Student: The target is an N-acetyltransferase from Methylobacteriaceae.

Target sequence: MELSDLVRLTERHELSAFDAGTADLDGQSAWLREHGLANDRRGLTRVFVATYAGTMRAAAFFGLAPGIVARDSLPRRLRPHGTPLVIPGILIARLAVDRTLQGQGIGRDLTLAAIGRALRAQEHVGGALVIVDAAGEKAQRLYAHHRFTPVTNITSGTTRMVLPMSMADELMRLP

Starting minibinder: MNEEEIKKGADEIEALIKKLNKENGQDDKVAQYFKEHLELVRKIRKYLKEKDYEKAEEILEFLIKYYKEILQ

Modelled complex:
Amino acid sequence: MELSDLVRLTERHELSAFDAGTADLDGQSAWLREHGLANDRRGLTRVFVATYAGTMRAAAFFGLAPGIVARDSLPRRLRPHGTPLVIPGILIARLAVDRTLQGQGIGRDLTLAAIGRALRAQEHVGGALVIVDAAGEKAQRLYAHHRFTPVTNITSGTTRMVLPMSMADELMRLP
Amino acid sequence: MNEEEIKKGADEIEALIKKLNKENGQDDKVAQYFKEHLELVRKIRKYLKEKDYEKAEEILEFLIKYYKEILQ
């Protein structure tokens, strides 16, 4: 099954059948269907969708939102001398692939695309981070594959991971 | 900024963050980050109590600039 390029969510996208299945730990499918467009238009989360080729049916998506982290929440290696007390970032607030497409490496490709979009959104602010709160070991391995590093636990099983924008830029240059 | 200006700015930015949190409450991921941003406002007040006006002002000025940028 081939997918379209990622584009901003529009009212023409067909969302009703989107179902991330057992990978949907935080209600991502219901959120996309019920709140995605309104949030993209009036909220802080910008939503990007890939569709099944030749259709407007949603197959994968991610959401980006602004974030801020306190310096004292970061490990020492990520706060060299001169690091400000607060650091702007871009949160990958949501990321999901339809259950029919799981197990094919699409989650890895989607994550890289989200990093690229986050990098463009933050190109005006130096020293920024891409931020995710990864629920469970599978999600943590996915983000670690893309060079995110753990910085703190948010809750049991959920770990905040960050990727410096300089590293994100390096990732986008790789073939 | 003096102490009174920092207090007023903290109250204003807190009100803004709470308004945005209420408007975005269906998005629990973003709501979590707004709660953490409110913790930064509490840090401003902590530094004011400790008379560390430089740190209080640093956080406040950052939050004002940051939220102005994301709301444009």

Every structure and outcome here is a computed prediction, and none comes from measurement.

What happens with p.Asp27Ile and p.Ile59Phe in the binder?

Tutor: This variant ranks lower than the starting design, which remains the incumbent. The binder's loop residue Asp27 rests against target Trp31, hydrogen-bonds to Thr45 and forms a salt bridge with Arg94. Isoleucine cannot make those polar bonds. In helix 3, binder Ile59 meets target Leu85 and Val86, where phenylalanine may be too bulky. The variant has no reliable placement, so either mutation could be responsible.

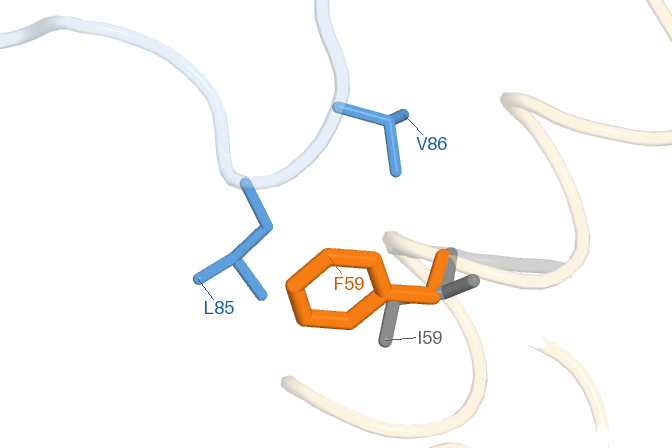
Binder p.Ile59Phe overlaid on the earlier pose, with the old side chain gray, the new one orange, and target Leu85 and Val86 blue. Dashes in these pictures mark polar contacts in a single prediction; the text follows the consensus of the predictions, so the two can differ.

Student: What about p.Asp27Leu with p.Leu63Trp?

Tutor: Predicted binding is greatly reduced. The binder again loses the Asp27 carboxylate, while Leu63 in helix 3, which only grazes target Ile68, becomes much larger. The new contacts are uncertain, but both variants so far suggest that a hydrophobic residue suits position 27 poorly.

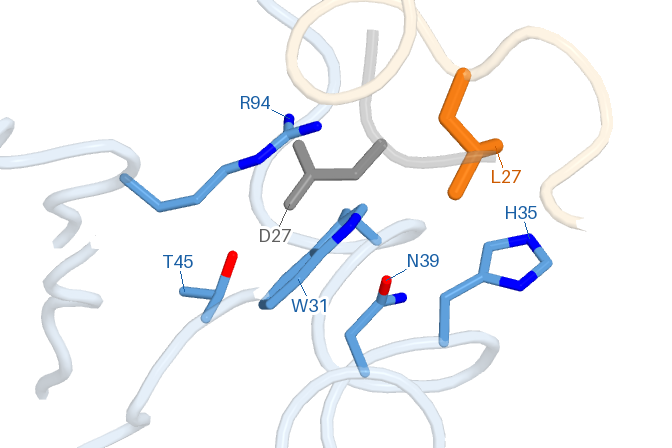
Binder p.Asp27Leu with target Trp31, His35, Asn39, Thr45 and Arg94.

Student: And p.Gln26Glu with p.Tyr66Glu?

Tutor: That is a predicted gain, and both mutations enter the incumbent. Binder Gln26, in the loop, only brushes target Trp31 and His35. Binder Tyr66, in helix 3, lies against target Pro66, Ile68 and Pro88 and hydrogen-bonds to the Gly67 backbone. Neither glutamate makes a steady contact, and the binder shifts.

Its Asp27 now hydrogen-bonds to target Trp31 instead of Thr45, and its Tyr33 trades target Leu91 for Pro66. Its Glu36 reaches target Ile68, while its Lys29 loses packing against target Asp26. The shift may underlie the gain, which the mutated residues' own contacts do not explain.

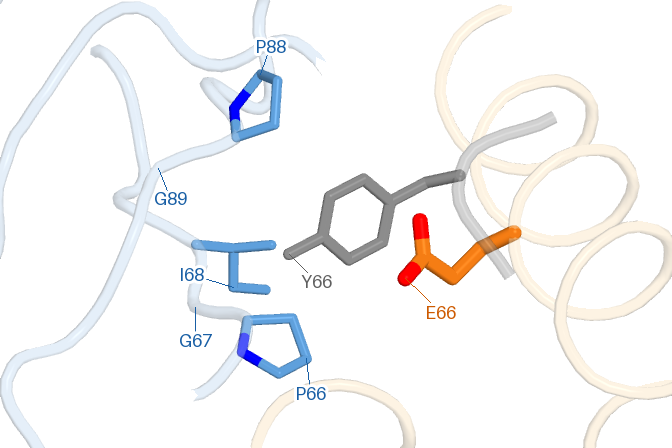
Binder p.Tyr66Glu with target Pro66, Gly67, Ile68, Pro88 and Gly89.

Student: How do p.Ile17Val and p.Glu36Asp fare?

Tutor: Predicted binding is essentially unchanged, and the incumbent stays. Position 17 in helix 1 has no lasting target contact either way. In helix 2, Asp36 preserves the packing against target Ile68 and the salt bridge to Arg160, so a shorter acid seems sufficient. Binder Lys43 also gains a salt bridge to target Asp72, without evident benefit.

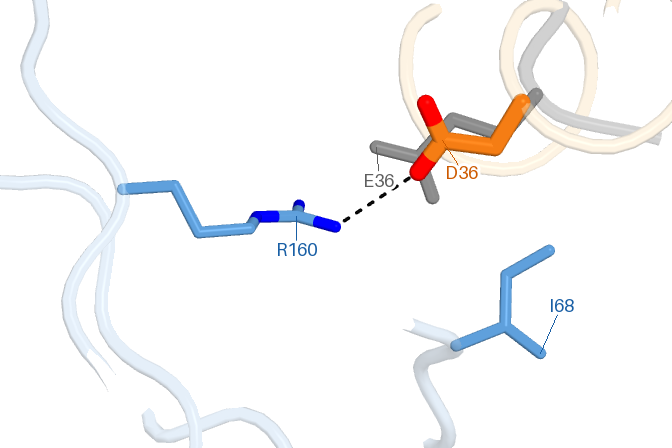
Binder p.Glu36Asp with target Ile68 and Arg160.

Student: What do p.Asn24Phe and p.Glu36Arg do?

Tutor: The pair is expected to hurt badly. Binder Asn24, in helix 1, only skims target Arg42. At position 36, the acid paired with target Arg160 becomes a positive residue that could repel it. That is an inference, since the bound arrangement is unresolved and the phenylalanine may also contribute.

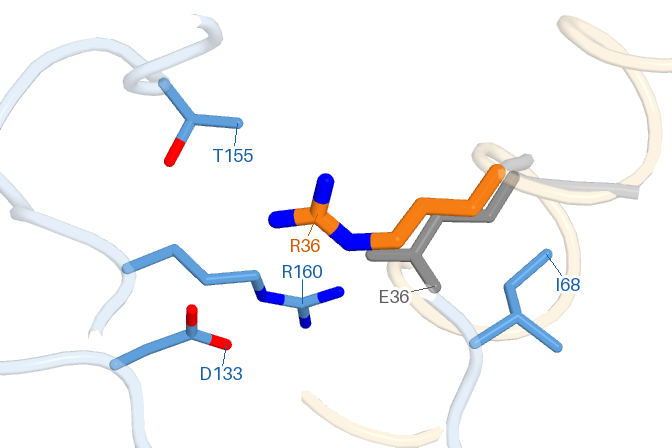
Binder p.Glu36Arg with target Ile68, Asp133, Thr155 and Arg160.

Student: And p.Asp28Val with p.Lys29Ile, both in helix 2?

Tutor: This variant is inferior by the score. Binder Asp28 forms a salt bridge with target Arg94, though it sits near the like-charged target Asp26; valine hardly reaches the arginine. Ile29 retains the lysine's packing against target Ala93 and Arg94 but loses its salt bridge to target Asp26. Binder Asp27 also loses its bridge to Arg94. These lost charge pairs probably outweigh a new contact between binder Phe34 and target Leu44.

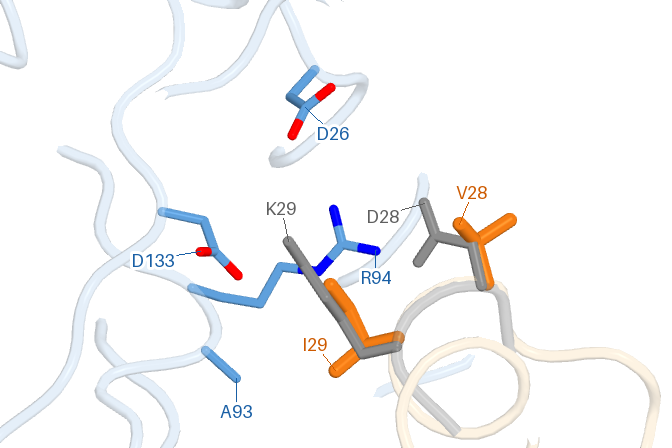
Binder p.Lys29Ile and p.Asp28Val with target Asp26, Ala93, Arg94 and Asp133.

Student: What about p.Val30Ser with p.Glu69Lys?

Tutor: It ranks higher and becomes the incumbent. In helix 2, Ser30 sits against target Leu44, as valine does. In helix 3, Lys69 lightly touches target Val125, whereas glutamate has no steady partner. A small polar residue may fit better beside the target's Leu44 loop, but these contacts neither clearly explain the gain nor single out a mutation.

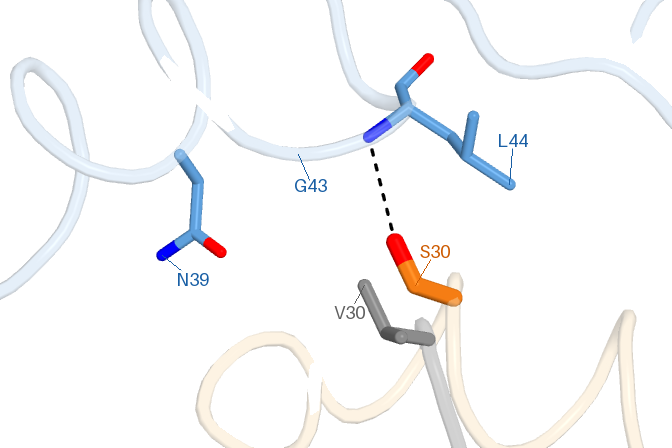
Binder p.Val30Ser with target Asn39, Gly43 and Leu44.

Student: How does p.Glu26Tyr with p.Lys69His compare?

Tutor: It is a large predicted loss. Binder Glu26 has no stable target contact and Lys69 only grazes target Val125, so the old contacts explain little, and the new ones cannot be assigned. Perhaps the loop benefits from a negative charge in the vicinity of target Arg42.

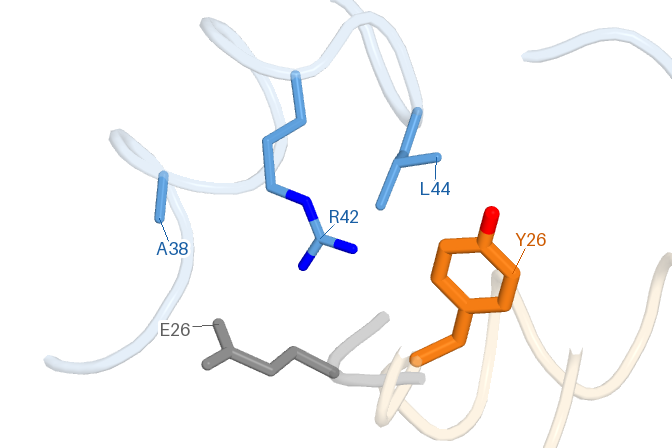
Binder p.Glu26Tyr with target Ala38, Arg42 and Leu44.

Student: And p.Lys55Leu with p.Glu58Val, in helix 3?

Tutor: That variant ranks far lower. Both original residues lean on target Leu85, and Glu58 also hydrogen-bonds to its backbone, which a valine side chain cannot do. Replacing Lys55 removes a positive charge near target Arg71, yet no dependable complex emerges. Losing the hydrogen bond may cost more than any relief from repulsion.

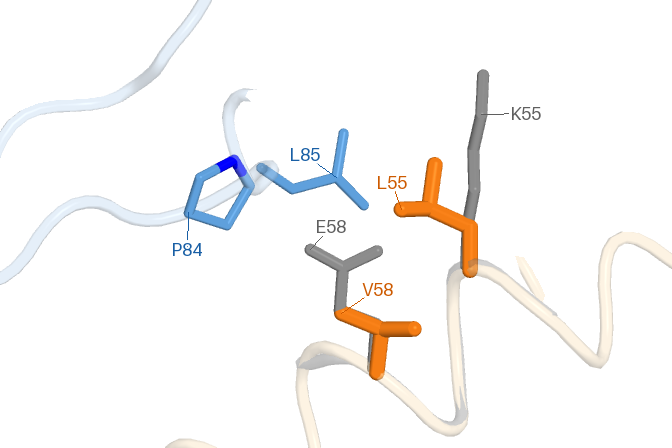
Binder p.Lys55Leu and p.Glu58Val overlaid on the earlier pose, with target Pro84 and Leu85.

Student: What happens with p.Asn24Asp and p.Glu58Ile?

Tutor: Predicted binding is sharply reduced. Binder position 24 becomes acidic near target Arg42, which might seem attractive, but position 58 again loses the group that bonds to the backbone of target Leu85. With the binder's placement uncertain, the two effects cannot be separated.

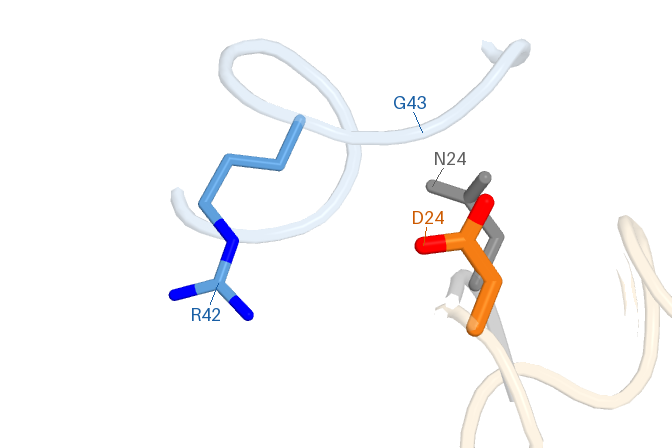
Binder p.Asn24Asp overlaid on the earlier pose, with target Arg42 and Gly43.

Student: How about p.Glu36Ala with p.Glu66Gln?

Tutor: Together they are expected to hurt considerably. Alanine at binder position 36 cannot pair with target Arg160 and offers less surface to Ile68. Binder Glu66 has only a glancing contact with target Pro66, so the missing salt bridge is the likelier cause, though there is no trustworthy pose to confirm it.

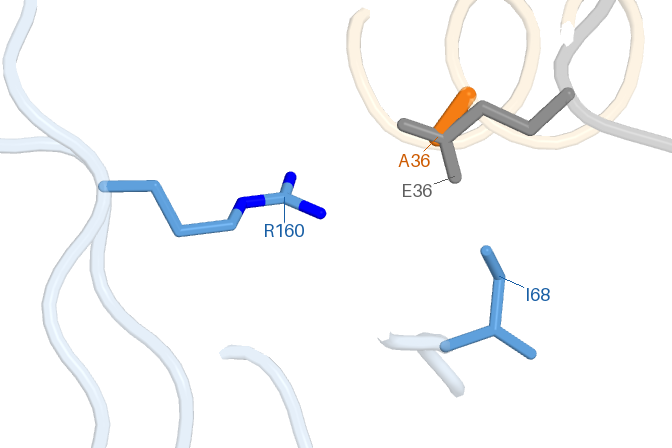
Binder p.Glu36Ala with target Ile68 and Arg160.

Student: And p.Asp28Trp with p.Lys29Tyr?

Tutor: The result is a predicted loss. Binder Tyr29 keeps the lysine's contact with target Ala93 and adds Leu91, but Trp28 merely brushes target Arg94 where aspartate forms a salt bridge. As with valine at 28, extra packing elsewhere apparently fails to make up for that charge pair.

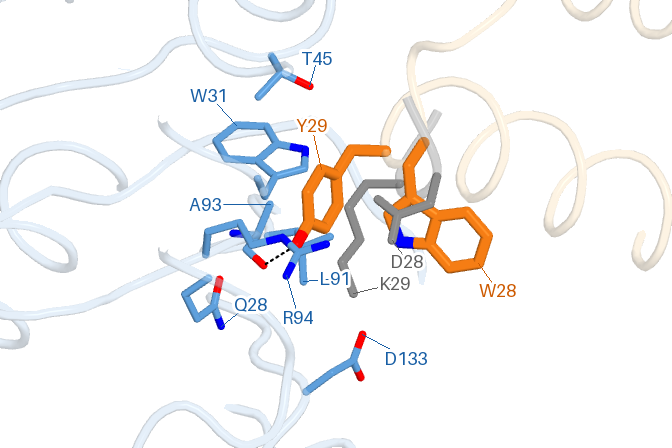
Binder p.Lys29Tyr and p.Asp28Trp with target Gln28, Trp31, Thr45, Leu91, Ala93, Arg94 and Asp133.

Student: What do p.Glu36Trp and p.Glu58Phe give?

Tutor: A variant that is far inferior by the score. Aromatic rings replace the binder acids that engage target Arg160 and the Leu85 backbone, and no clear binding mode is predicted. Although both glutamates touch hydrophobic target side chains, their polar tips probably matter.

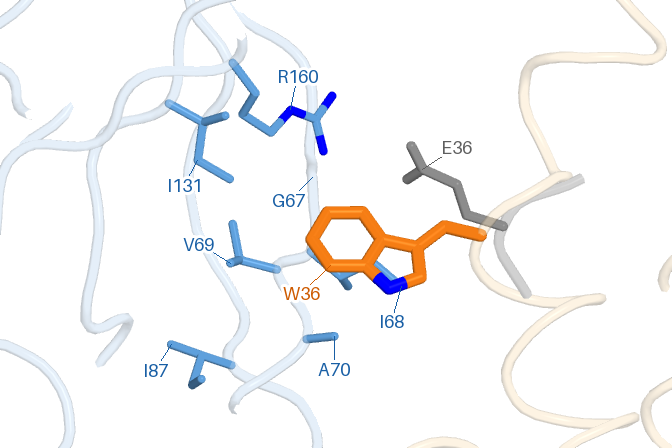
Binder p.Glu36Trp overlaid on the earlier pose, with target Gly67, Ile68, Val69, Ala70, Ile87, Ile131 and Arg160.

Student: What about p.Ser30His with p.Tyr33Val, in helix 2?

Tutor: They bring a steep predicted loss. Binder Ser30 nestles against target Leu44, while binder Tyr33 spans target Leu44, Pro66 and Gly67. Histidine may crowd the first site, and valine may be too short to cover the second. Where either would sit is unresolved.

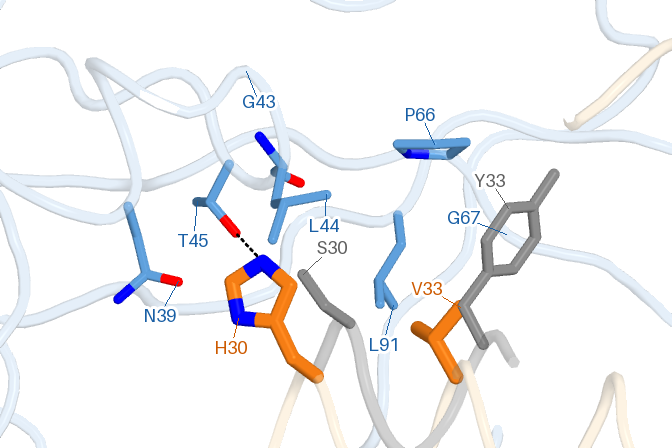
Binder p.Ser30His and p.Tyr33Val with target Asn39, Gly43, Leu44, Thr45, Pro66, Gly67 and Leu91.

Student: And p.Glu36Trp with p.Leu40Trp?

Tutor: This pair ranks much lower. Binder Leu40, in helix 2, fits against target Ile68 and Val86. Tryptophans a helical turn apart could overcrowd that surface, and the acid facing target Arg160 is gone again. The prediction gives no credible placement against which to check either idea.

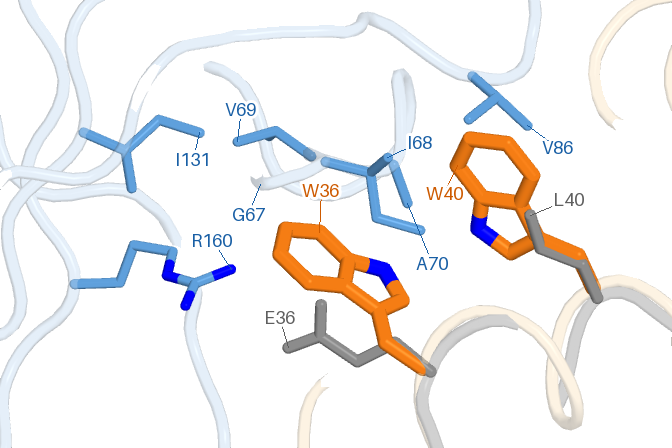
Binder p.Glu36Trp and p.Leu40Trp overlaid on the earlier pose, with target Gly67, Ile68, Val69, Ala70, Val86, Ile131 and Arg160.

Student: How do p.Glu26Asp and p.His37Leu fare?

Tutor: Predicted binding is greatly improved, and the incumbent takes both. In the binder's loop, Asp26 forms a salt bridge with target Arg42 that the longer glutamate does not sustain. In helix 2, Leu37 settles against target Ile68, which histidine scarcely reaches. Elsewhere, binder Asn24 gains packing with target Leu44 and binder Phe62 with target Ile87, although binder Lys29 comes near the like-charged target Arg94. A better placed charge and a better hydrophobic match plausibly both help, but neither is tested alone.

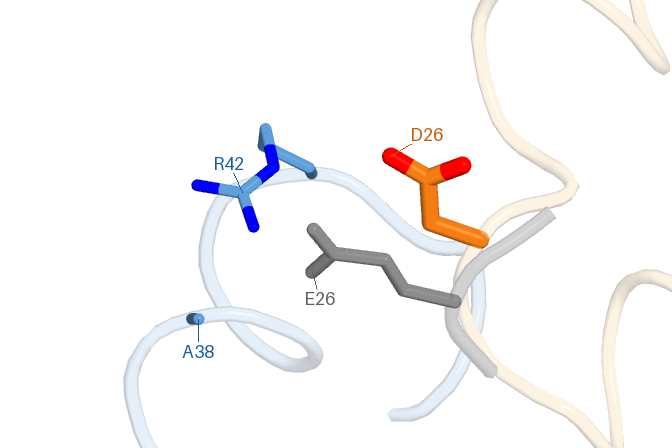
Binder p.Glu26Asp with target Ala38 and Arg42.

Student: Which design is best overall?

Tutor: That last variant, which ranks far higher than the start and has a confidently predicted interface. Relative to the start, it carries p.Gln26Asp, p.Val30Ser, p.His37Leu, p.Tyr66Glu and p.Glu69Lys.

Its sequence is: MNEEEIKKGADEIEALIKKLNKENGDDDKSAQYFKELLELVRKIRKYLKEKDYEKAEEILEFLIKEYKKILQ

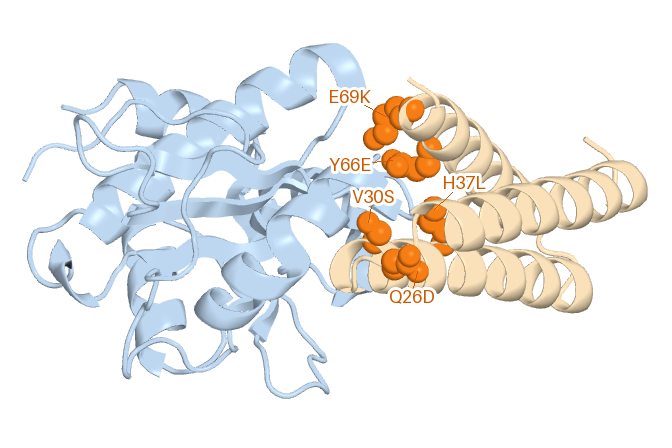
The whole final complex, with the target pale blue, the binder pale orange and side chains that differ from the start as orange spheres.

Student: So what does this target want from a binder?

Tutor: The predictions favor a hydrophobic center bordered by well placed acids. Binder Leu37, Leu40 and Phe62 gather around target Ile68, with the phenylalanine also covering Val86, Ile87 and Pro88. Binder Tyr33, Phe34 and Ile70 meet target Leu44, whose backbone hydrogen-bonds to the binder's small Ser30. Binder Lys55 and Ile59 rest on target Leu85.

Among the acids, binder Asp26, Asp28 and Glu36 pair with target Arg42, Arg94 and Arg160, respectively, and aspartate also appears acceptable at 36. Binder Asp27 hydrogen-bonds to target Asn39 and Thr45, and binder Glu58 to the backbone of target Leu85.

Because the mutations come in pairs, each position's preference is an inference. Still, the predictions disfavor swapping those acids for hydrophobic residues, reversing the charge at 36, adding bulk at 30, 40 or 59, and shrinking the aromatic at 33. They favor carboxylates facing the target's arginines and moderately sized hydrophobic side chains against its Ile68.